The target is an Sm domain-containing protein from the Asgard group: MSMSSIPVNSLRKALNKQVIIRLKDNVRYKGKLVSFDQNMNVWLRESTEIIEDEEVASYGDIFVRGNNILFVQVNIEDYPA

Our starting binder is a nanobody, numbered sequentially along its chain: QVQLQESGGGSVQAGGSLKLSCAASGRTISGYAMGWFRQAPGQDREFVATIFADGFAYYADSVKGRFTISRDNAKNTGYLQMNSLKPEDTAVYYCAASRRDLIWSERLVDYWGQGTQVTVSS

All the structures and binding outcomes that follow are computational predictions, and none has been measured.

## Step 1: Asp101 to Lys

We begin in the binder's CDR3 loop with Asp101 to Lys, a charge reversal at a residue that makes a backbone hydrogen bond to the target's Asn68. As for predicted binding, it is essentially unaffected. The lysine finds no lasting contact, while the binder's Arg100 gains a hydrogen bond to the target's Tyr59, so perhaps loss and gain cancel. The starting design remains our template, the best design so far, on which each mutation is made.

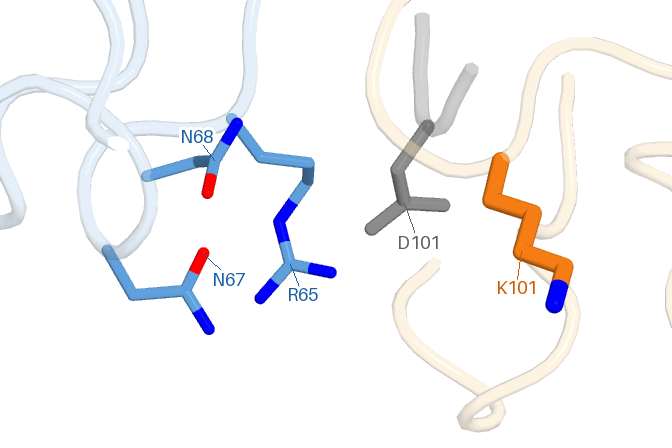
Asp101 to Lys, with the old side chain gray, the new one orange, and target residues Arg65, Asn67 and Asn68 blue. Throughout, dashed lines are the polar contacts of just the one model drawn; the text counts only contacts that most of the models share.

## Step 2: Arg100 to His

Next door, the binder's Arg100 hydrogen-bonds to the target's Tyr29 and forms a salt bridge with its Glu49. If Arg100 to His is tested, it is expected to come out ahead of the template. The histidine has no steady partner on the target, but the binder's Phe47 now rests against the target's Trp43. The benefit may be indirect, and the contacts don't fully explain it. We carry His100 forward.

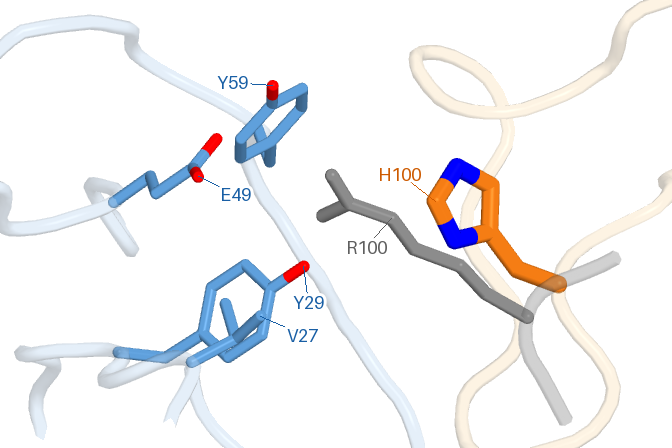
Arg100 to His, with target residues Tyr29, Glu49 and Tyr59.

## Step 3: Ser105 to Tyr

Further along CDR3, Ser105 hydrogen-bonds to the backbone of the target's Tyr59 and lies against its Ile62. When Ser105 to Tyr is introduced, the modelled complex is far weaker. The binder can no longer be placed with confidence, so we have no new contacts to read. An aromatic ring is probably too large for the space serine occupies.

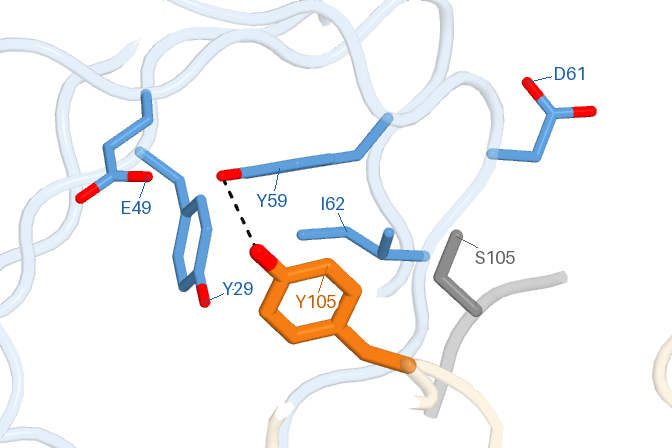
Ser105 to Tyr, with target residues Tyr59, Asp61 and Ile62.

## Step 4: Trp104 to Ala

Trp104 to Ala trims a CDR3 residue whose backbone hydrogen-bonds to the backbone of Phe63, in a target strand. In terms of predicted binding, the variant is severely impaired, and no reliable arrangement emerges. Alanine could make the same backbone bond, so that contact alone doesn't explain the loss. The tryptophan ring may help hold the loop in shape.

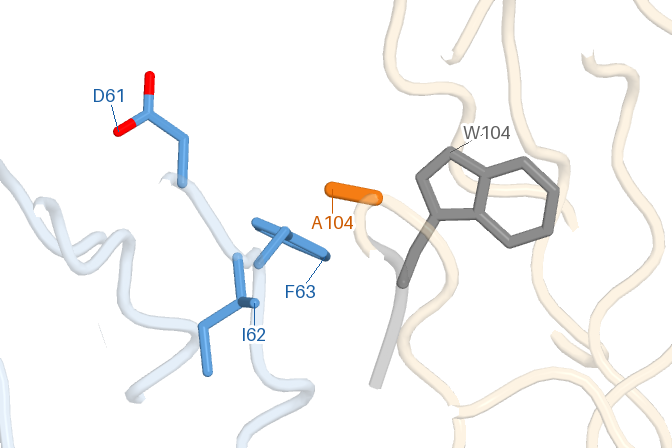
Trp104 to Ala, with target residues Asp61, Ile62 and Phe63.

## Step 5: Phe52 to Met

We move to the binder's CDR2, where Phe52 sits against the target's Phe63 and Arg65. Where does Phe52 to Met leave us? Computed affinity falls far below the template's, and the binder's position becomes uncertain. Methionine is still hydrophobic, which suggests that the flat, rigid ring matters beside an aromatic residue and an arginine.

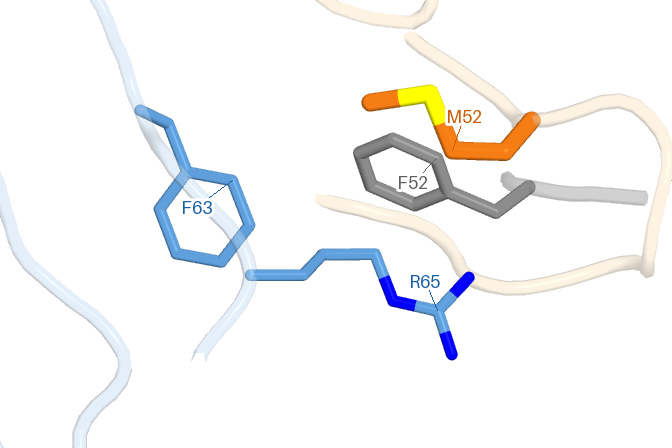
Phe52 to Met, with target residues Phe63 and Arg65.

## Step 6: Asp54 to Lys

Also in CDR2, Asp54 forms a salt bridge with the target's Arg65. The Asp54 to Lys variant is predicted to bind much less strongly, with no convincing fit to the target. The likely reason is electrostatic: the mutation removes an attraction and puts one positive charge beside another.

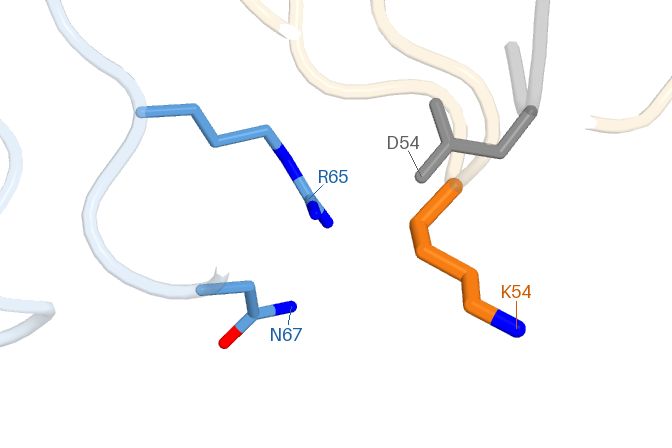
Asp54 to Lys, with target residues Arg65 and Asn67.

## Step 7: Asp54 to Arg

The template still has Asp54 paired with the target's Arg65, and this time the mutation is Asp54 to Arg. On this change, predicted binding suffers badly, and the complex is again poorly defined. Arginine offers more hydrogen bonds than lysine but carries the same charge, so both results point to a need for the acidic partner.

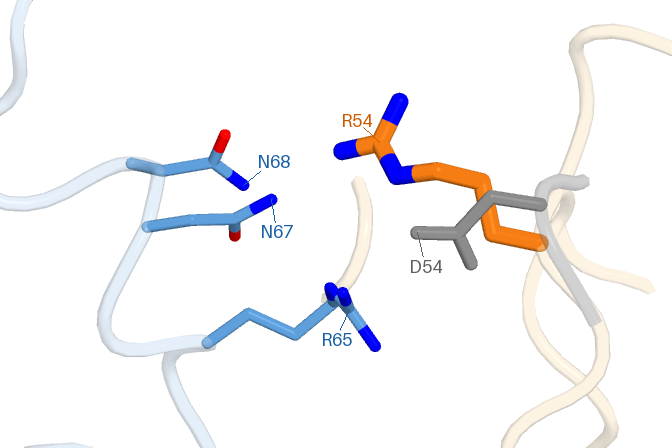
Asp54 to Arg, with target residues Arg65, Asn67 and Asn68.

## Step 8: Tyr58 to Glu

The binder's Tyr58, in CDR2, leans on two aromatic target residues, Trp43 and Phe63. Put to the test, Tyr58 to Glu is expected to finish far behind the template. No dependable bound structure comes out. Presumably a charged carboxylate, which prefers water, is a poor substitute for a ring covering this nonpolar patch.

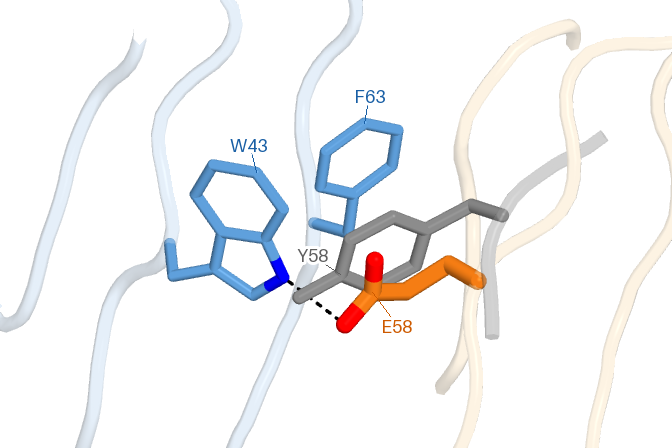
Tyr58 to Glu, with target residues Trp43 and Phe63.

## Step 9: Leu102 to Tyr

Back in CDR3, Leu102 touches the target's Asn68 and shares a backbone-to-backbone hydrogen bond with its Arg65. With Leu102 to Tyr in place, the predicted complex is tighter. Tyrosine keeps both contacts, adds packing against the target's Leu23 and hydrogen-bonds to its Asp25. A longer side chain with a polar tip seems to suit this mix of nonpolar and acidic neighbours. Tyr102 joins His100 in the template.

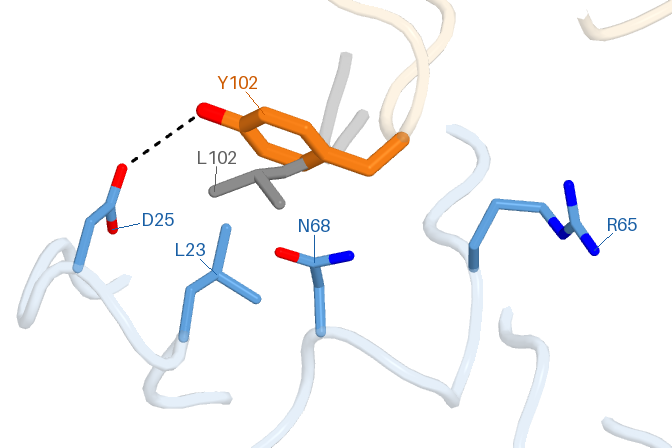
Leu102 to Tyr, with target residues Leu23, Asp25, Arg65 and Asn68.

## Step 10: Ile103 to Val

Ile103 to Val removes one carbon from a CDR3 side chain nestled among the target's Tyr29, Ile62 and Val64. As far as modelled binding goes, the variant is about unchanged. Valine keeps only the contact with Ile62, so the extra reach of isoleucine apparently adds little. The template keeps Ile103.

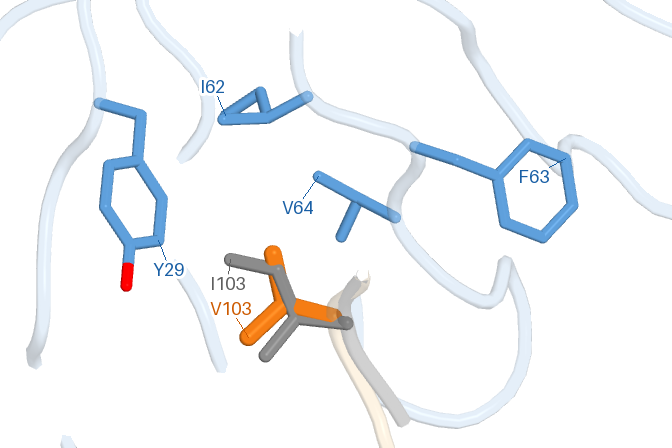
Ile103 to Val, with target residues Tyr29, Ile62 and Val64.

## Step 11: Tyr102 to Ile

Tyr102 to Ile replaces the CDR3 residue that now meets the target's Leu23, Asp25, Arg65 and Asn68. The verdict is a predicted affinity greatly diminished from the template's, with no trustworthy placement of the binder. Losing the ring and hydroxyl may be only part of it, since leucine was workable here. Isoleucine branches close to the backbone and could disturb the main-chain bond to the target's Arg65.

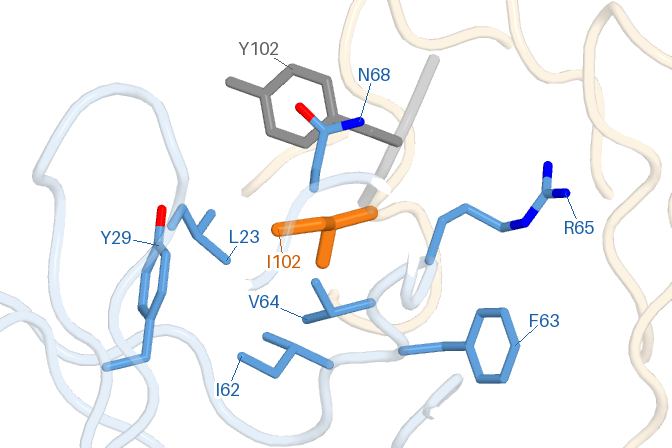
Tyr102 to Ile, overlaid on the template's pose, with target residues Leu23, Arg65 and Asn68.

## Step 12: Phe52 to Lys

We return to the CDR2 ring that lies against the target's Phe63 and Arg65. The Phe52 to Lys variant probably binds far less strongly, according to the prediction, which settles on no clear complex. Lysine would bring a positive charge near that arginine. Since neutral methionine also fares badly, though, the missing ring is the simplest shared explanation.

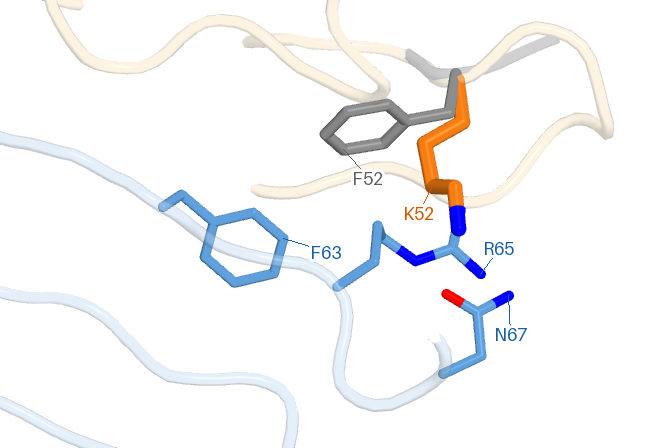
Phe52 to Lys, overlaid on the template's pose, with target residues Phe63, Arg65 and Asn67.

## Step 13: Glu106 to Pro

Glu106, in the binder's CDR3, has no persistent contact with the target. In the case of Glu106 to Pro, computed binding suffers. The proline only grazes the target's Asp61, which tells us little. Proline restricts the backbone and lacks an amide hydrogen, so it may distort the loop that positions the neighbouring residues.

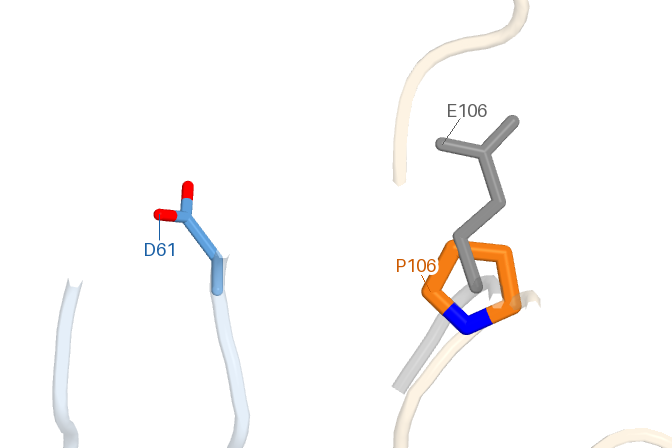
Glu106 to Pro, with target residue Asp61.

## Step 14: Tyr58 to Met

Tyr58 to Met revisits the CDR2 residue covering the target's Trp43 and Phe63. If tested, this variant is predicted to come out roughly level with the template. Methionine reaches both of the same rings. Set beside the glutamate result, this suggests that the position needs nonpolar bulk, which need not be aromatic. Tyr58 stays.

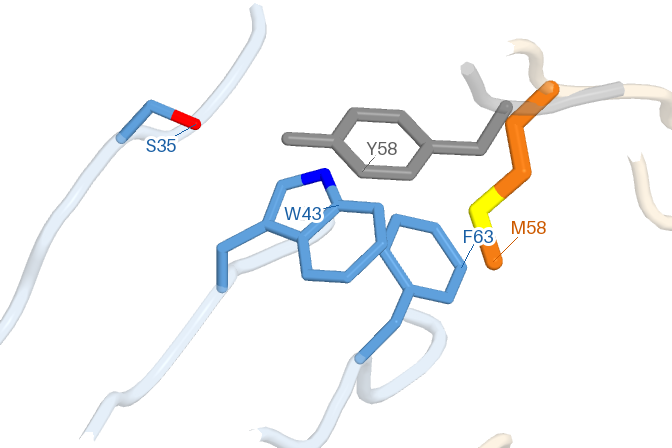
Tyr58 to Met, with target residues Ser35, Trp43 and Phe63.

## Step 15: Ser105 to Gly

In the current template, Ser105 of CDR3 hydrogen-bonds to the target's backbone at Tyr59 and Asp61 and rests on its Ile62. Once Ser105 to Gly is made, the modelled complex is tighter. Yet glycine merely brushes the target's Asp61 and Ile62, so added contacts aren't the explanation. Its small size or backbone freedom may let the loop settle more comfortably. We carry Gly105 forward.

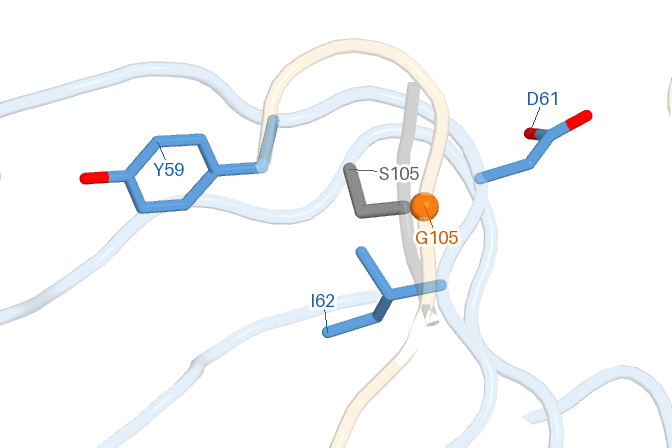
Ser105 to Gly, with target residues Tyr59, Asp61 and Ile62.

## Step 16: Ile103 to Val

Ile103 to Val comes up again, now with Gly105 nearby in CDR3. The isoleucine still contacts the target's Tyr29, Ile62 and Val64. Binding-wise, the variant is predicted to be much the same as the template. Valine again holds only Ile62, so the tolerance for a shorter hydrophobic side chain appears in both backgrounds. Isoleucine is retained.

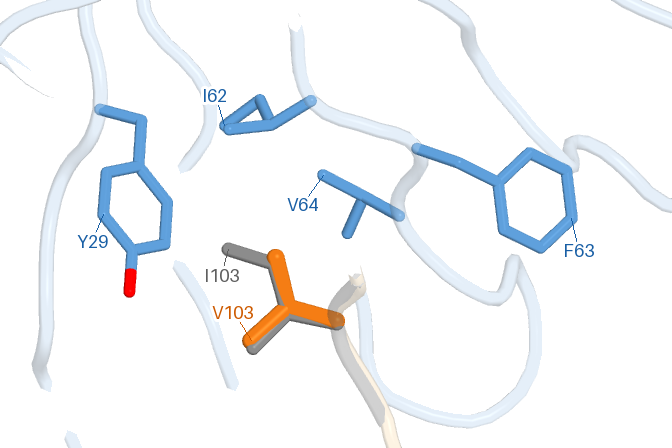
Ile103 to Val, with target residues Tyr29, Ile62, Phe63 and Val64.

## Step 17: Gly105 to Ile

Gly105 to Ile adds a branched side chain where CDR3 only skims the target's Asp61 and Ile62. The result is a computed affinity far below the template's. Isoleucine presses against the target's Tyr59 and Ile62, and the binder's Phe56 and Tyr102 gain packing on the target's Asn41 and Arg65, respectively. But the binder's Ile103 loses the target's Ile62, and the binder's Leu108 loses the target's Tyr59. The newcomer seems to displace its neighbours from their partners.

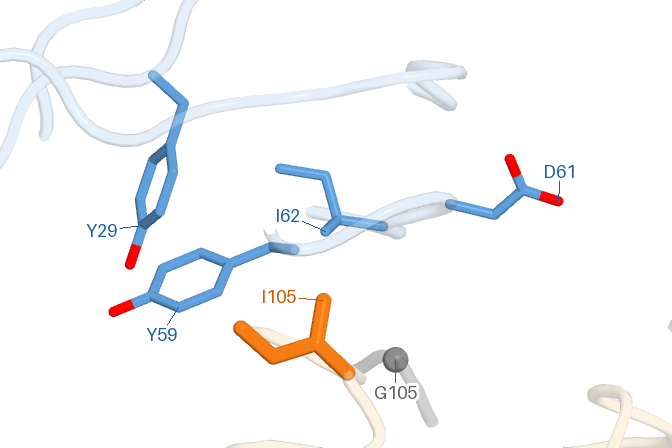
Gly105 to Ile, with target residues Tyr59, Asp61 and Ile62.

## Step 18: His100 to Arg

His100 to Arg restores the original CDR3 residue in place of a histidine with no stable target contact. This variant is expected to bind about as strongly as the template. Arginine recovers its hydrogen bond to the target's Tyr29, though not the salt bridge with Glu49. Histidine's earlier advantage may therefore depend on the rest of the loop, which has since changed. The template keeps His100.

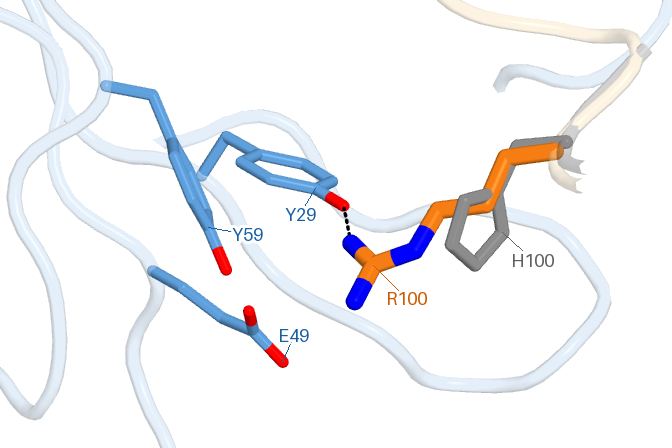
His100 to Arg, with target residues Tyr29, Glu49 and Tyr59.

## Step 19: Gly105 to Leu

Gly105 to Leu puts a side chain that branches further out than isoleucine's where CDR3 lightly touches the target's Asp61 and Ile62. For this mutation, predicted binding suffers heavily. Leucine lies against the target's Tyr59 and Ile62, with the same gains and losses elsewhere that we saw for isoleucine. With tyrosine, isoleucine and leucine all faring so poorly, size looks like the common problem.

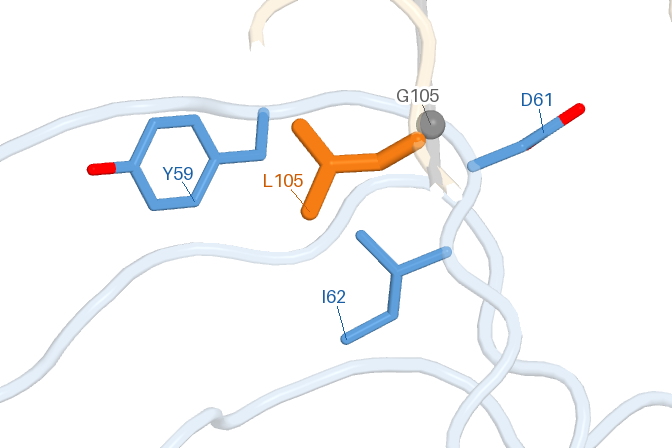
Gly105 to Leu, with target residues Tyr59, Asp61 and Ile62.

## What the predictions favor

The best design combines Arg100 to His, Leu102 to Tyr and Ser105 to Gly, all in CDR3. It is predicted to bind far better than the starting nanobody, although confidence in its modelled interface is moderate.

Here is its sequence: QVQLQESGGGSVQAGGSLKLSCAASGRTISGYAMGWFRQAPGQDREFVATIFADGFAYYADSVKGRFTISRDNAKNTGYLQMNSLKPEDTAVYYCAASRHDYIWGERLVDYWGQGTQVTVSS

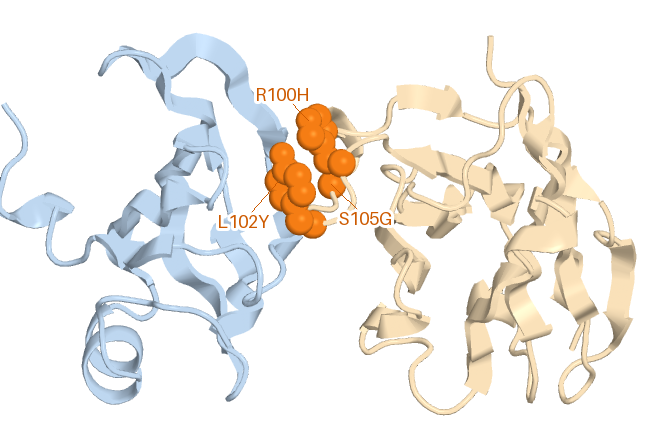
The whole final complex, with the target pale blue, the binder pale orange and the side chains that differ from the start as orange spheres.

So what does this target want? In the binder's CDR2, the predictions favor a ring at position 52 against the target's Phe63 and Arg65, an acid at 54 to pair with that arginine, and nonpolar bulk at 58, tyrosine or methionine, over the target's Trp43 and Phe63. The binder's Phe56 shares the partners of Phe52, but is never varied here.

In CDR3, they favor tyrosine at 102, reaching the target's Leu23 and Asn68, although its hydrogen bond to Asp25 is not seen in the final model. Isoleucine or valine serves at 103, and tryptophan is worth keeping at 104. The backbones of binder residues 102 and 104 pair with those of the target's Arg65 and Phe63. Glycine is preferred at 105, probably because it leaves room for its neighbours. The binder's Arg107 and Leu108, also unvaried, lie against the target's Tyr59, while positions 100 and 101 appear more forgiving.

The changes to avoid, on these predictions, are losing the ring at binder position 52 or 104, a positive charge at 54, an acid at 58, isoleucine at 102, proline at 106, and any bulky side chain at 105.